Nanobody variants against a winged helix DNA-binding domain-containing protein

The target is a winged helix DNA-binding domain-containing protein from Streptosporangiaceae.

Target sequence, possibly one domain of the protein: MSGSVAHPRMGIDAVIHPPIRFSVIAILSRHRNFEFGKMCDAVGISAAVLSKHMTSLEAAGYIQVQKGYVGRRPRTWLSITAPGADAFERHTAALLAISRGPS

Starting nanobody, numbered sequentially rather than by an antibody scheme: QVQLQESGGGLVQAGGSLRLSCTTSGRTSILNVISWFRQAPGEEREFVGAINWFNPSTYYADSVKGRFTISRDNAKNTFYLQMNSLKTEDTAVYYCAASQGFSLTADERKYDYWGQGTQVTVSS

A model of the two together, with the target as the first chain:
Amino acid sequence: MSGSVAHPRMGIDAVIHPPIRFSVIAILSRHRNFEFGKMCDAVGISAAVLSKHMTSLEAAGYIQVQKGYVGRRPRTWLSITAPGADAFERHTAALLAISRGPS
Amino acid sequence: QVQLQESGGGLVQAGGSLRLSCTTSGRTSILNVISWFRQAPGEEREFVGAINWFNPSTYYADSVKGRFTISRDNAKNTFYLQMNSLKTEDTAVYYCAASQGFSLTADERKYDYWGQGTQVTVSS
Repeated sequence: MSGSVAHPRMGIDAVIHPPIRFSVIAILSRHRNFEFGKMCDAVGISAAVLSKHMTSLEAAGYIQVQKGYVGRRPRTWLSITAPGADAFERHTAALLAISRGPS
Repeated sequence: QVQLQESGGGLVQAGGSLRLSCTTSGRTSILNVISWFRQAPGEEREFVGAINWFNPSTYYADSVKGRFTISRDNAKNTFYLQMNSLKTEDTAVYYCAASQGFSLTADERKYDYWGQGTQVTVSS
């Protein structure tokens, strides 16, 4: 029998928690959209690595991938979804609660 | 809705510099790209450059590359066109435009919102 409140770690989102995916979605929460190549540079990862992590974020419904152009050159942008923004907020709240400890 | 207002135009000597501003207002949350175009008397409107609203990705026409720079001031909802090494050929009305799409493109049909323009006159 239990009436206790669950520990804040239970609010951690397993899709967002890996450092690369957390870094990507954090950028998108501040910069509504971001070009693929610039994201590689900002996070310090290869295109292959970013592509792999995008697949996970997209499958969770947290980001969208959109095509366009710079001049005549095709380019790809990442943007955060409403579910992604909500999940990011809940995840960061859980991290903060863990870091502050019991109130 | 969305409104764009250019300012900073005027008369400048060849070789000089001028900084234009584009102040955005209204429902700007739907915008992803700001661009500058110009139109000289008797000519078609010409692309100058474009910038992503949220990061420093830019694209410039060859005729201004290296001389003109587009920048952003998030705190003021304002975009700038810094024009250096001005030539008499840069004389035109300068327009800012905004797009809901992601492309940094010279295709003016991709831009949903336009300002009224500001005159730049470069004298020799």

Nothing here is measured: every structure and outcome is a computed prediction.

1. Leu104, in the binder's CDR3 loop, makes backbone-to-backbone hydrogen bonds with target Tyr69 and Gly71 and rests against Val70. Is there any binding benefit from tryptophan in place of Leu104? Result: None, it is a predicted liability next to the starting design, which remains the parent. The variant has no reliably modelled position on the target. The large indole ring may crowd a spot where the two backbones need to lie close.

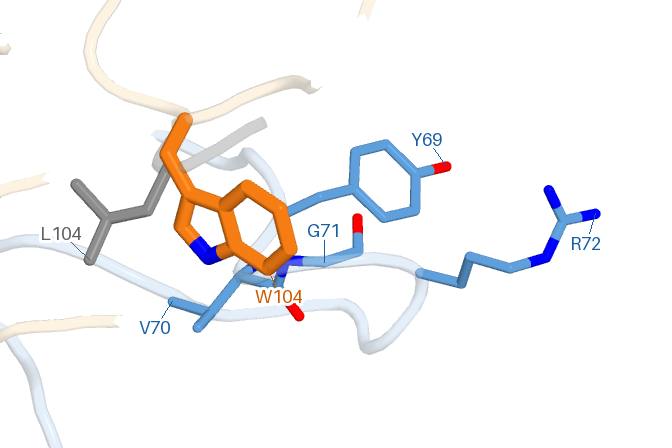
Tryptophan (orange) in place of Leu104 (gray), laid onto the parent's pose, with target Tyr69, Val70, Gly71 and Arg72 in blue. These views use one predicted model apiece and draw its polar contacts as dashes; some don't hold up in repeat predictions, and the text doesn't count them.

2. Binder Phe54, in CDR2, lies against target Arg32 and Asn33, and its backbone hydrogen-bonds to His31. Binder Ser103, in CDR3, touches target Tyr69 and hydrogen-bonds to its backbone. Should we expect tyrosine in place of Phe54 and isoleucine in place of Ser103 to leave binding intact, or change it? Result: Change it, for the worse, in the prediction. No dependable complex emerges. Isoleucine lacks serine's hydrogen-bonding hydroxyl, but either substitution could be responsible.

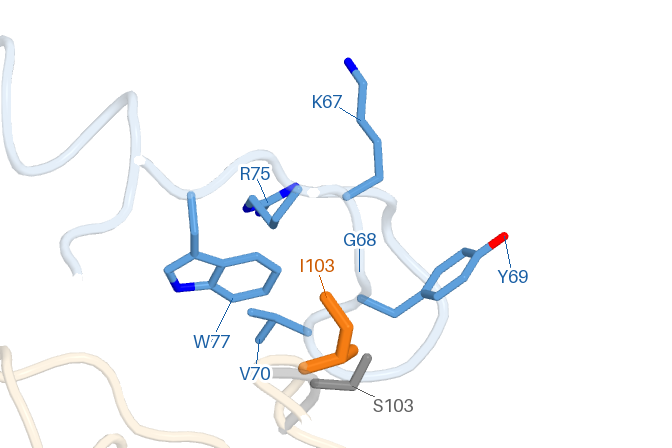
Isoleucine in place of Ser103, on the parent's pose, near target Gly68, Tyr69 and Trp77.

3. Is a variant with only proline in place of Ser103, the binder's link to the backbone of target Tyr69, going to bind worse? Result: Yes, it is predicted to bind worse. Its placement is uncertain. Proline has neither a hydroxyl nor a backbone NH, and its rigid ring may bend CDR3 away from the target strand.

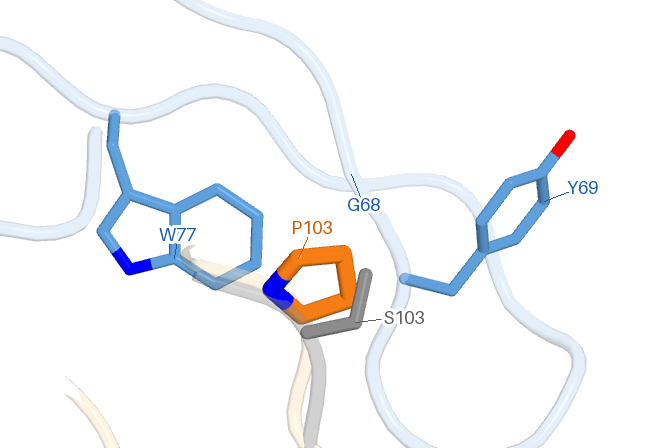
Proline in place of Ser103, on the parent's pose, with target Gly68, Tyr69 and Trp77.

4. Binder Asn32, in CDR1, hydrogen-bonds to target Asn33, while binder Ser103 bonds to target Tyr69. Is anything gained from serine in place of Asn32 together with glycine in place of Ser103? Result: Nothing, the pair is a computed liability. The new contacts cannot be trusted. Serine may be too short to reach target Asn33, and glycine has no side chain to offer, but their effects cannot be separated.

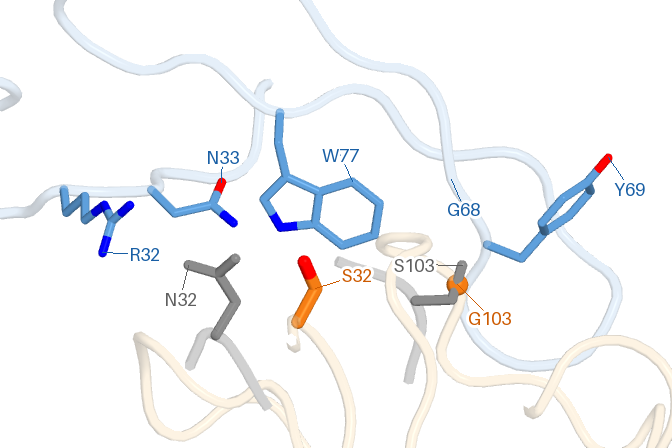
Serine in place of Asn32 and glycine in place of Ser103, with target Arg32, Asn33 and Tyr69.

5. Binder Leu104 leans on target Val70 while its backbone pairs with the residues on either side. Does isoleucine in place of Leu104 leave binding intact, or change it? Result: It changes predicted binding for the worse. No clear binding arrangement is found. Isoleucine matches leucine in size but branches nearer the backbone, which suggests that shape matters here as well as hydrophobicity.

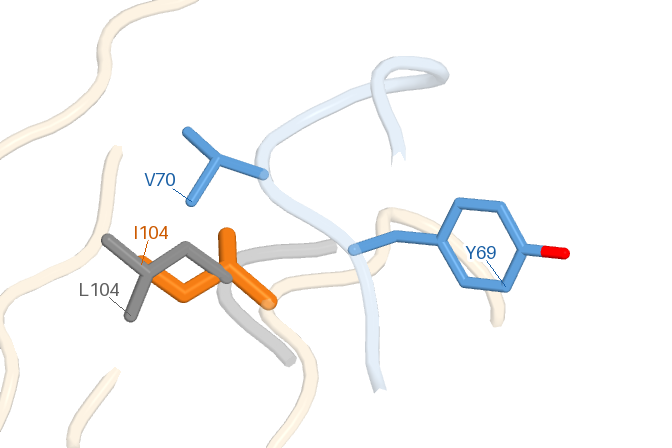
Isoleucine in place of Leu104, on the parent's pose, beside target Tyr69 and Val70.

6. Binder Asn52, in CDR2, hydrogen-bonds to Asn33 in a target loop. Will the variant with leucine in place of Asn52 bind worse? Result: Yes, modelled binding is worse. The variant cannot be placed with confidence. Leucine has roughly asparagine's outline without its amide, so the likely cost is the lost polar contact.

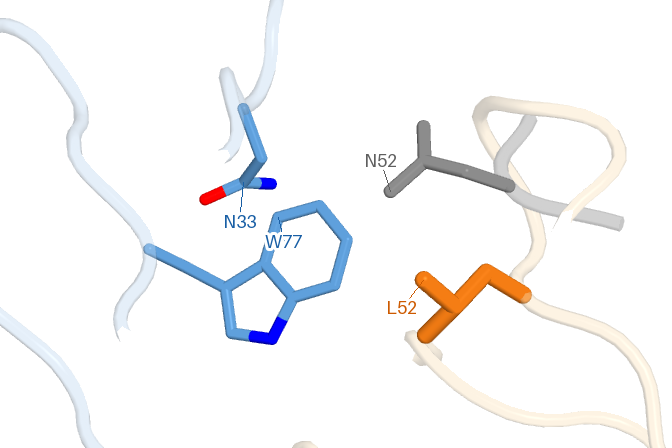
Leucine in place of Asn52, with target Asn33 and Trp77.

7. Binder Ser29, in CDR1, hydrogen-bonds through its backbone to target Arg32. Does any benefit come from alanine in place of Ser29? Result: No benefit and no harm are predicted, and the parent keeps serine. Ala29 only grazes target Arg32, so neither the hydroxyl nor the original bond seems to contribute much.

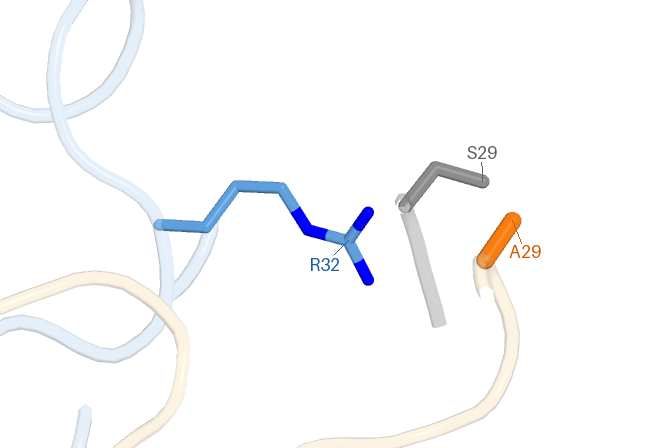
Alanine in place of Ser29, beside target Arg32.

8. Binder Phe102, in CDR3, sits against target Asn33, Gln66 and Trp77. Should threonine in place of Phe102 preserve binding, or alter it? Result: Alter it, with weaker binding expected. There is no convincing model of the complex. A small, partly polar side chain probably covers the ring of target Trp77 less well than a larger hydrophobic one.

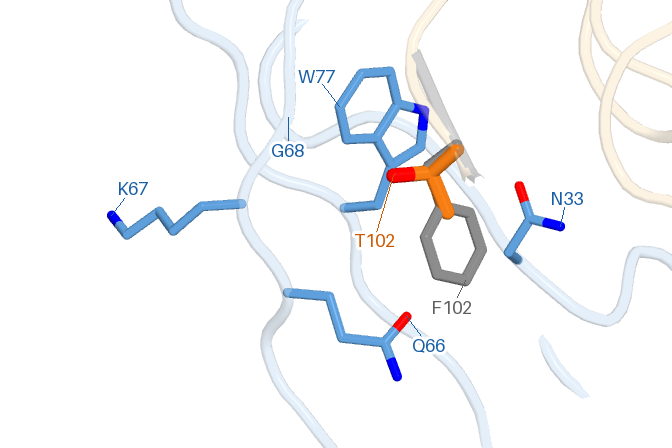
Threonine in place of Phe102, on the parent's pose, with target Asn33, Gln66 and Trp77.

9. Binder Tyr59, in CDR2, covers target Val70 and Gly71, where a strand gives way to a loop. Is the variant with glutamine in place of Tyr59 going to bind worse? Result: Yes, worse, by prediction. Its position on the target is unresolved. A flexible amide is probably a poor replacement for a flat ring on this largely nonpolar patch.

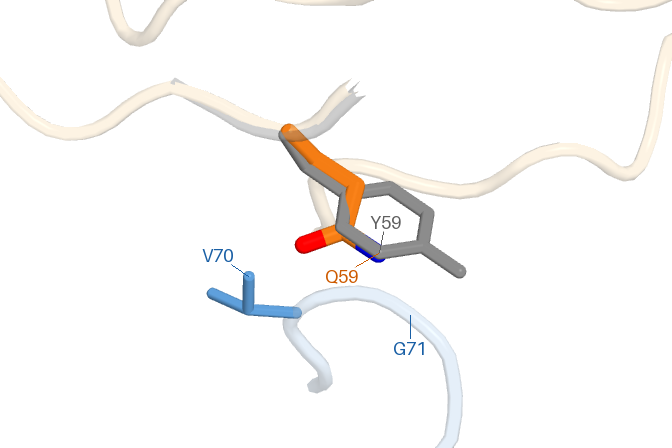
Glutamine in place of Tyr59, on the parent's pose, with target Val70 and Gly71.

10. Binder Tyr59 and Leu104 both contact target Val70 and Gly71. Is there any benefit from phenylalanine in place of Tyr59 plus arginine in place of Leu104? Result: None, the combination is a predicted liability. It yields no trustworthy interface. Placing a charge beside the target's valine seems more disruptive than removing a hydroxyl, although neither substitution is tested alone.

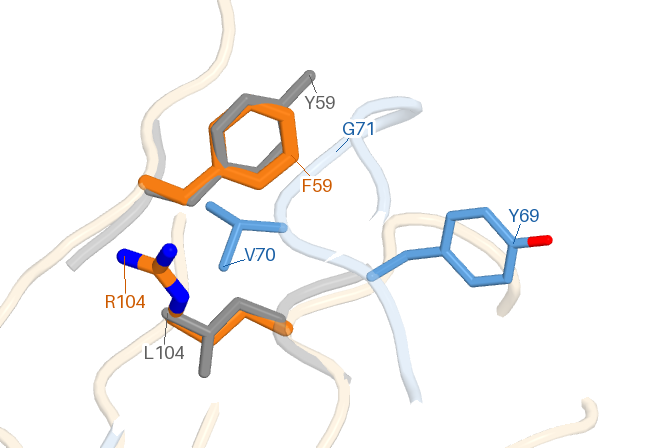
Phenylalanine in place of Tyr59 and arginine in place of Leu104, on the parent's pose, with target Tyr69, Val70 and Gly71.

11. Binder Asn55, in CDR2, rests on target Phe34. Should we expect glycine in place of Asn55 to leave binding intact, or change it? Result: Change it, for the better, in the prediction, and this variant becomes the parent. Gly55 merely brushes target Asn33, but binder Pro56 now meets target Phe34 and Lys38, and binder Asn52 gains a hydrogen bond to target Trp77. Glycine's small size and backbone freedom probably let its neighbours settle closer to the target.

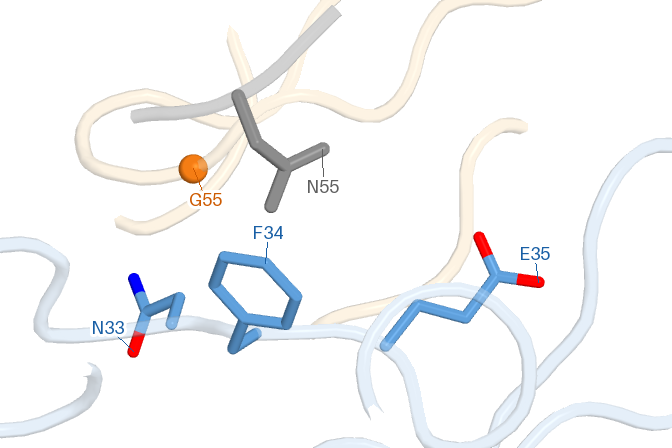
Glycine in place of Asn55, with target Asn33, Phe34 and Glu35.

12. In this parent, binder Phe54 pairs its backbone with those of target Arg32 and Asn33 and lies against Arg32. Binder Tyr59 still covers target Val70 and Gly71. Will a variant with alanine in place of Phe54 and glutamine in place of Tyr59 bind worse? Result: Yes, predicted binding is far worse. No reliable arrangement appears. The glutamine is unfavorable by itself in variant 9 and probably contributes again, while alanine's share is unknown.

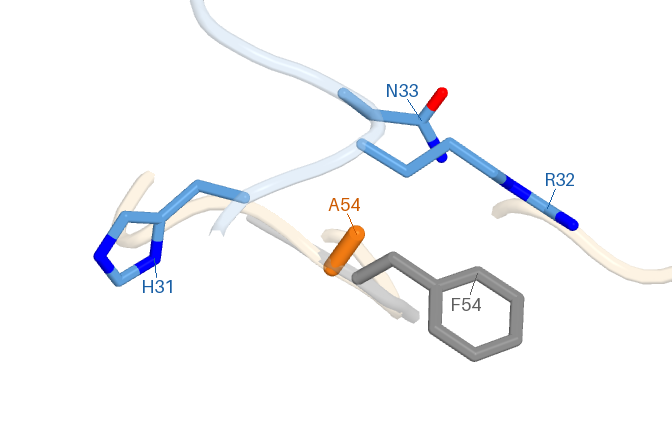
Alanine in place of Phe54, on the parent's pose, with target His31, Arg32 and Asn33.

13. Binder Pro56, in CDR2, touches target Phe34 and Lys38, and binder Leu104 runs alongside target Tyr69 to Gly71. Does binding benefit from arginine in place of Pro56 with phenylalanine in place of Leu104? Result: No, together they are a large computed liability. The binding geometry is left in doubt. Arginine might loosen the loop or repel target Lys38, and phenylalanine might crowd the backbone pairing.

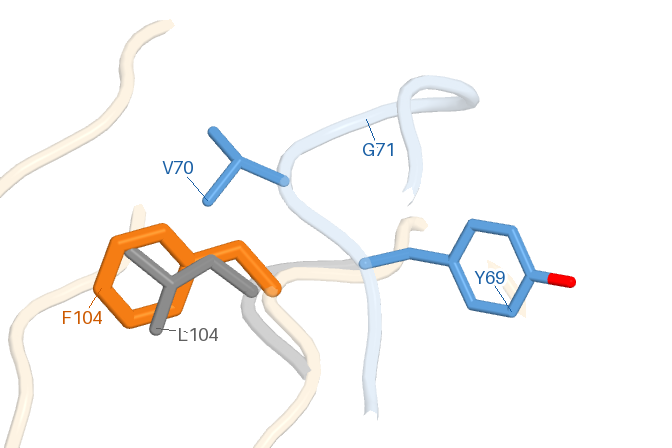
Phenylalanine in place of Leu104, on the parent's pose, with target Tyr69, Val70 and Gly71.

14. Binder Asn52 now touches target Trp77 and hydrogen-bonds to it. Does tryptophan in place of Asn52 leave binding as it is, or change it? Result: It changes modelled binding for the worse. The variant's contacts are too uncertain to read. Taken with leucine in variant 6, this suggests that the position suits a compact polar side chain.

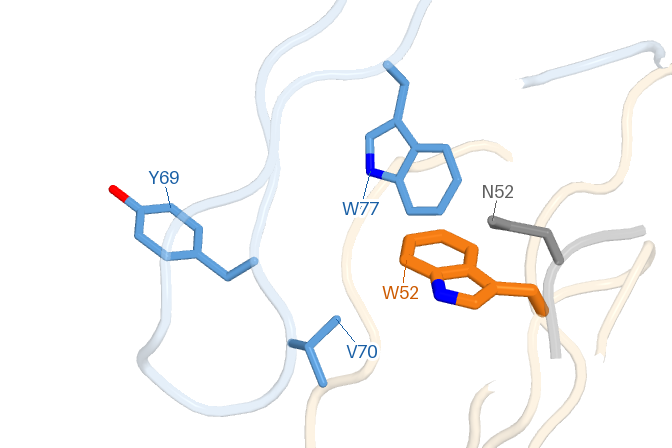
Tryptophan in place of Asn52, with target Tyr69, Val70 and Trp77.

15. Binder Ser103 retains its contact and hydrogen bond with target Tyr69. Is the variant with tryptophan in place of Ser103 going to bind worse? Result: Yes, it is expected to bind far worse. No credible complex is obtained. Tryptophan may be too bulky to fit beside the strand and, like isoleucine, proline and glycine, it gives up the hydroxyl.

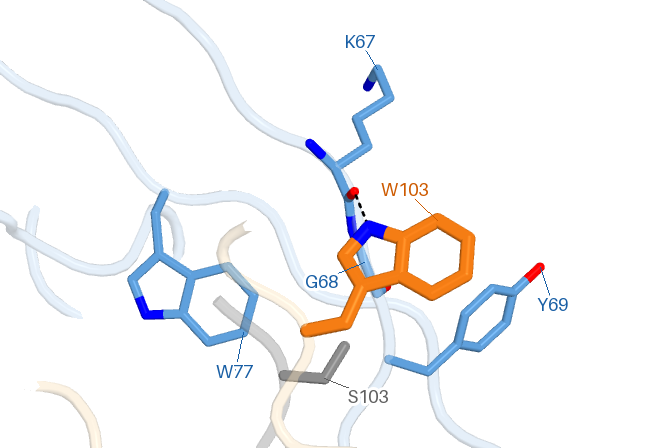
Tryptophan in place of Ser103, with target Lys67, Gly68, Tyr69 and Trp77.

16. Binder Trp53, in CDR2, has no consistent target contact, whereas binder Phe102 meets target Asn33, Gln66 and Trp77. Is there any benefit from tyrosine in place of Trp53 and isoleucine in place of Phe102? Result: Yes, a large predicted benefit, and both pass into the new parent. Tyr53 also lacks a steady contact, and Ile102 keeps target Asn33 and Trp77 but not Gln66, so the contacts do not explain the gain. Isoleucine may fit more comfortably while supplying hydrophobic bulk that threonine lacks, or tyrosine may help shape CDR2. Neither can be credited alone.

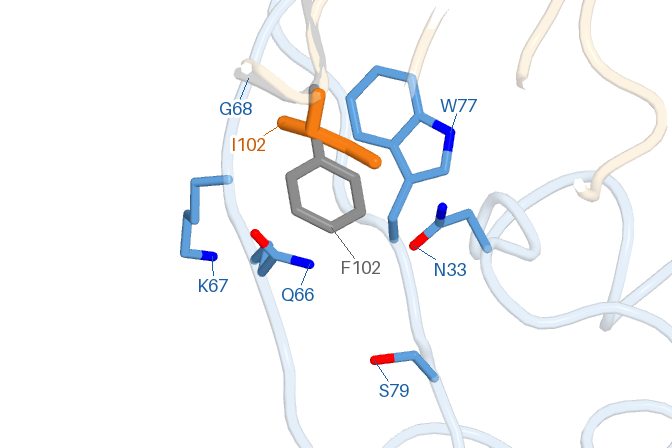
Isoleucine in place of Phe102, with target Asn33, Gln66 and Trp77.

17. Binder Phe54 lies against target Arg32, with backbone-to-backbone bonds to that residue and Asn33. Should we expect aspartate in place of Phe54 to leave binding intact, or change it? Result: Change it, with better binding predicted, so this variant becomes the parent. Asp54 keeps those contacts, touches target His31, and adds hydrogen bonds to His31, to the Arg32 backbone and, through its own backbone, to Asn33. Binder Asn32 now presses against target Asn33, and binder Lys76, in the framework, bonds to the backbone of target Arg30. A short, negatively charged acceptor probably complements this polar, arginine-bearing loop better than a phenyl ring does.

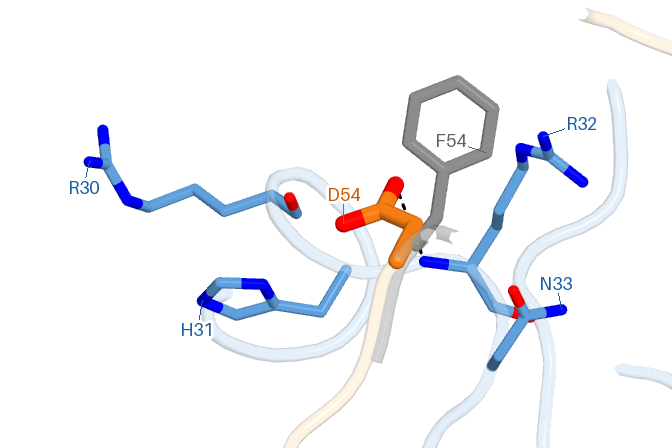
Aspartate in place of Phe54, with target Arg30, His31, Arg32 and Asn33.

18. Binder Asp54 hydrogen-bonds along target His31 to Asn33, while binder Arg109, in CDR3, makes no lasting contact. Will a variant with isoleucine in place of Asp54 and lysine in place of Arg109 bind worse? Result: Yes, computed binding is worse, and the parent stands. Ile54 still touches target His31 and Arg32, but its hydrogen bonding shrinks to the backbone pairing with Arg32. Binder Asn32 loses its bond to target Arg32, and both it and binder Asn52 lose their packing against target Asn33. Binder Tyr53, Ser57 and Ile102 gain contacts with target Arg32, Trp77 and Gln66, respectively, apparently without making up the loss. The thinner polar network is the likely cause, though the lysine may contribute.

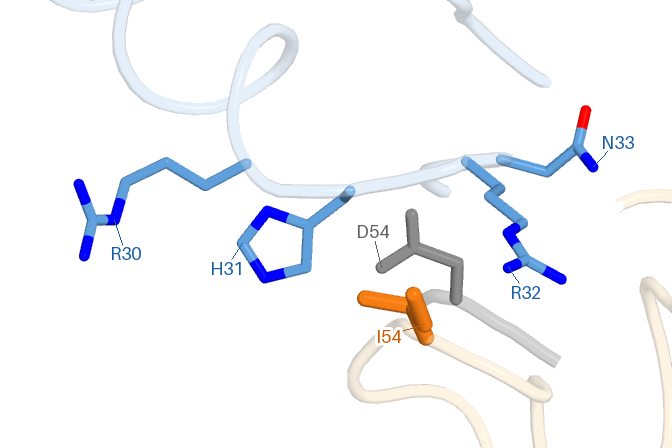
Isoleucine in place of Asp54, with target Arg30, His31, Arg32 and Asn33.

The best design overall is variant 17, which carries tyrosine in place of Trp53, aspartate in place of Phe54, glycine in place of Asn55 and isoleucine in place of Phe102. It is predicted to bind far better than the start, and its interface is modelled with confidence.

Final sequence: QVQLQESGGGLVQAGGSLRLSCTTSGRTSILNVISWFRQAPGEEREFVGAINYDGPSTYYADSVKGRFTISRDNAKNTFYLQMNSLKTEDTAVYYCAASQGISLTADERKYDYWGQGTQVTVSS

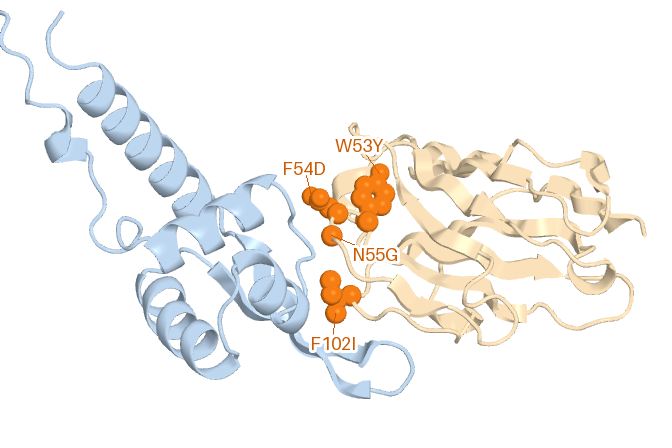
The whole final complex, with the target pale blue, the binder pale orange and the side chains that differ from the start as orange spheres.

Along the target loop from His31 to Asn33, the predictions favor compact hydrogen-bonding groups on the binder: aspartate at 54 and asparagine at 52, which also bonds to target Trp77. Binder Asn32 belongs to the same network, though it is never changed alone. Glycine is favored at 55, apparently because it lets binder Pro56 reach target Phe34 and Lys38. Next to these, binder Ser57 hydrogen-bonds to target Glu35.

Against the target's strands, the predictions favor a close fit in shape. That means a hydrophobic residue at binder position 102 facing target Trp77, with isoleucine faring best in the company of binder Tyr53. It also means serine at 103 to bond to the backbone of target Tyr69, leucine at 104 where the backbones pair, and tyrosine at 59 over target Val70 and Gly71.

Binder position 29 tolerates alanine, but the predictions argue against leucine or tryptophan at 52, glutamine at 59, threonine at 102, proline or bulk at 103, and probably a nonpolar side chain at 54. At 104 they disfavor both a large ring and a change as modest as isoleucine.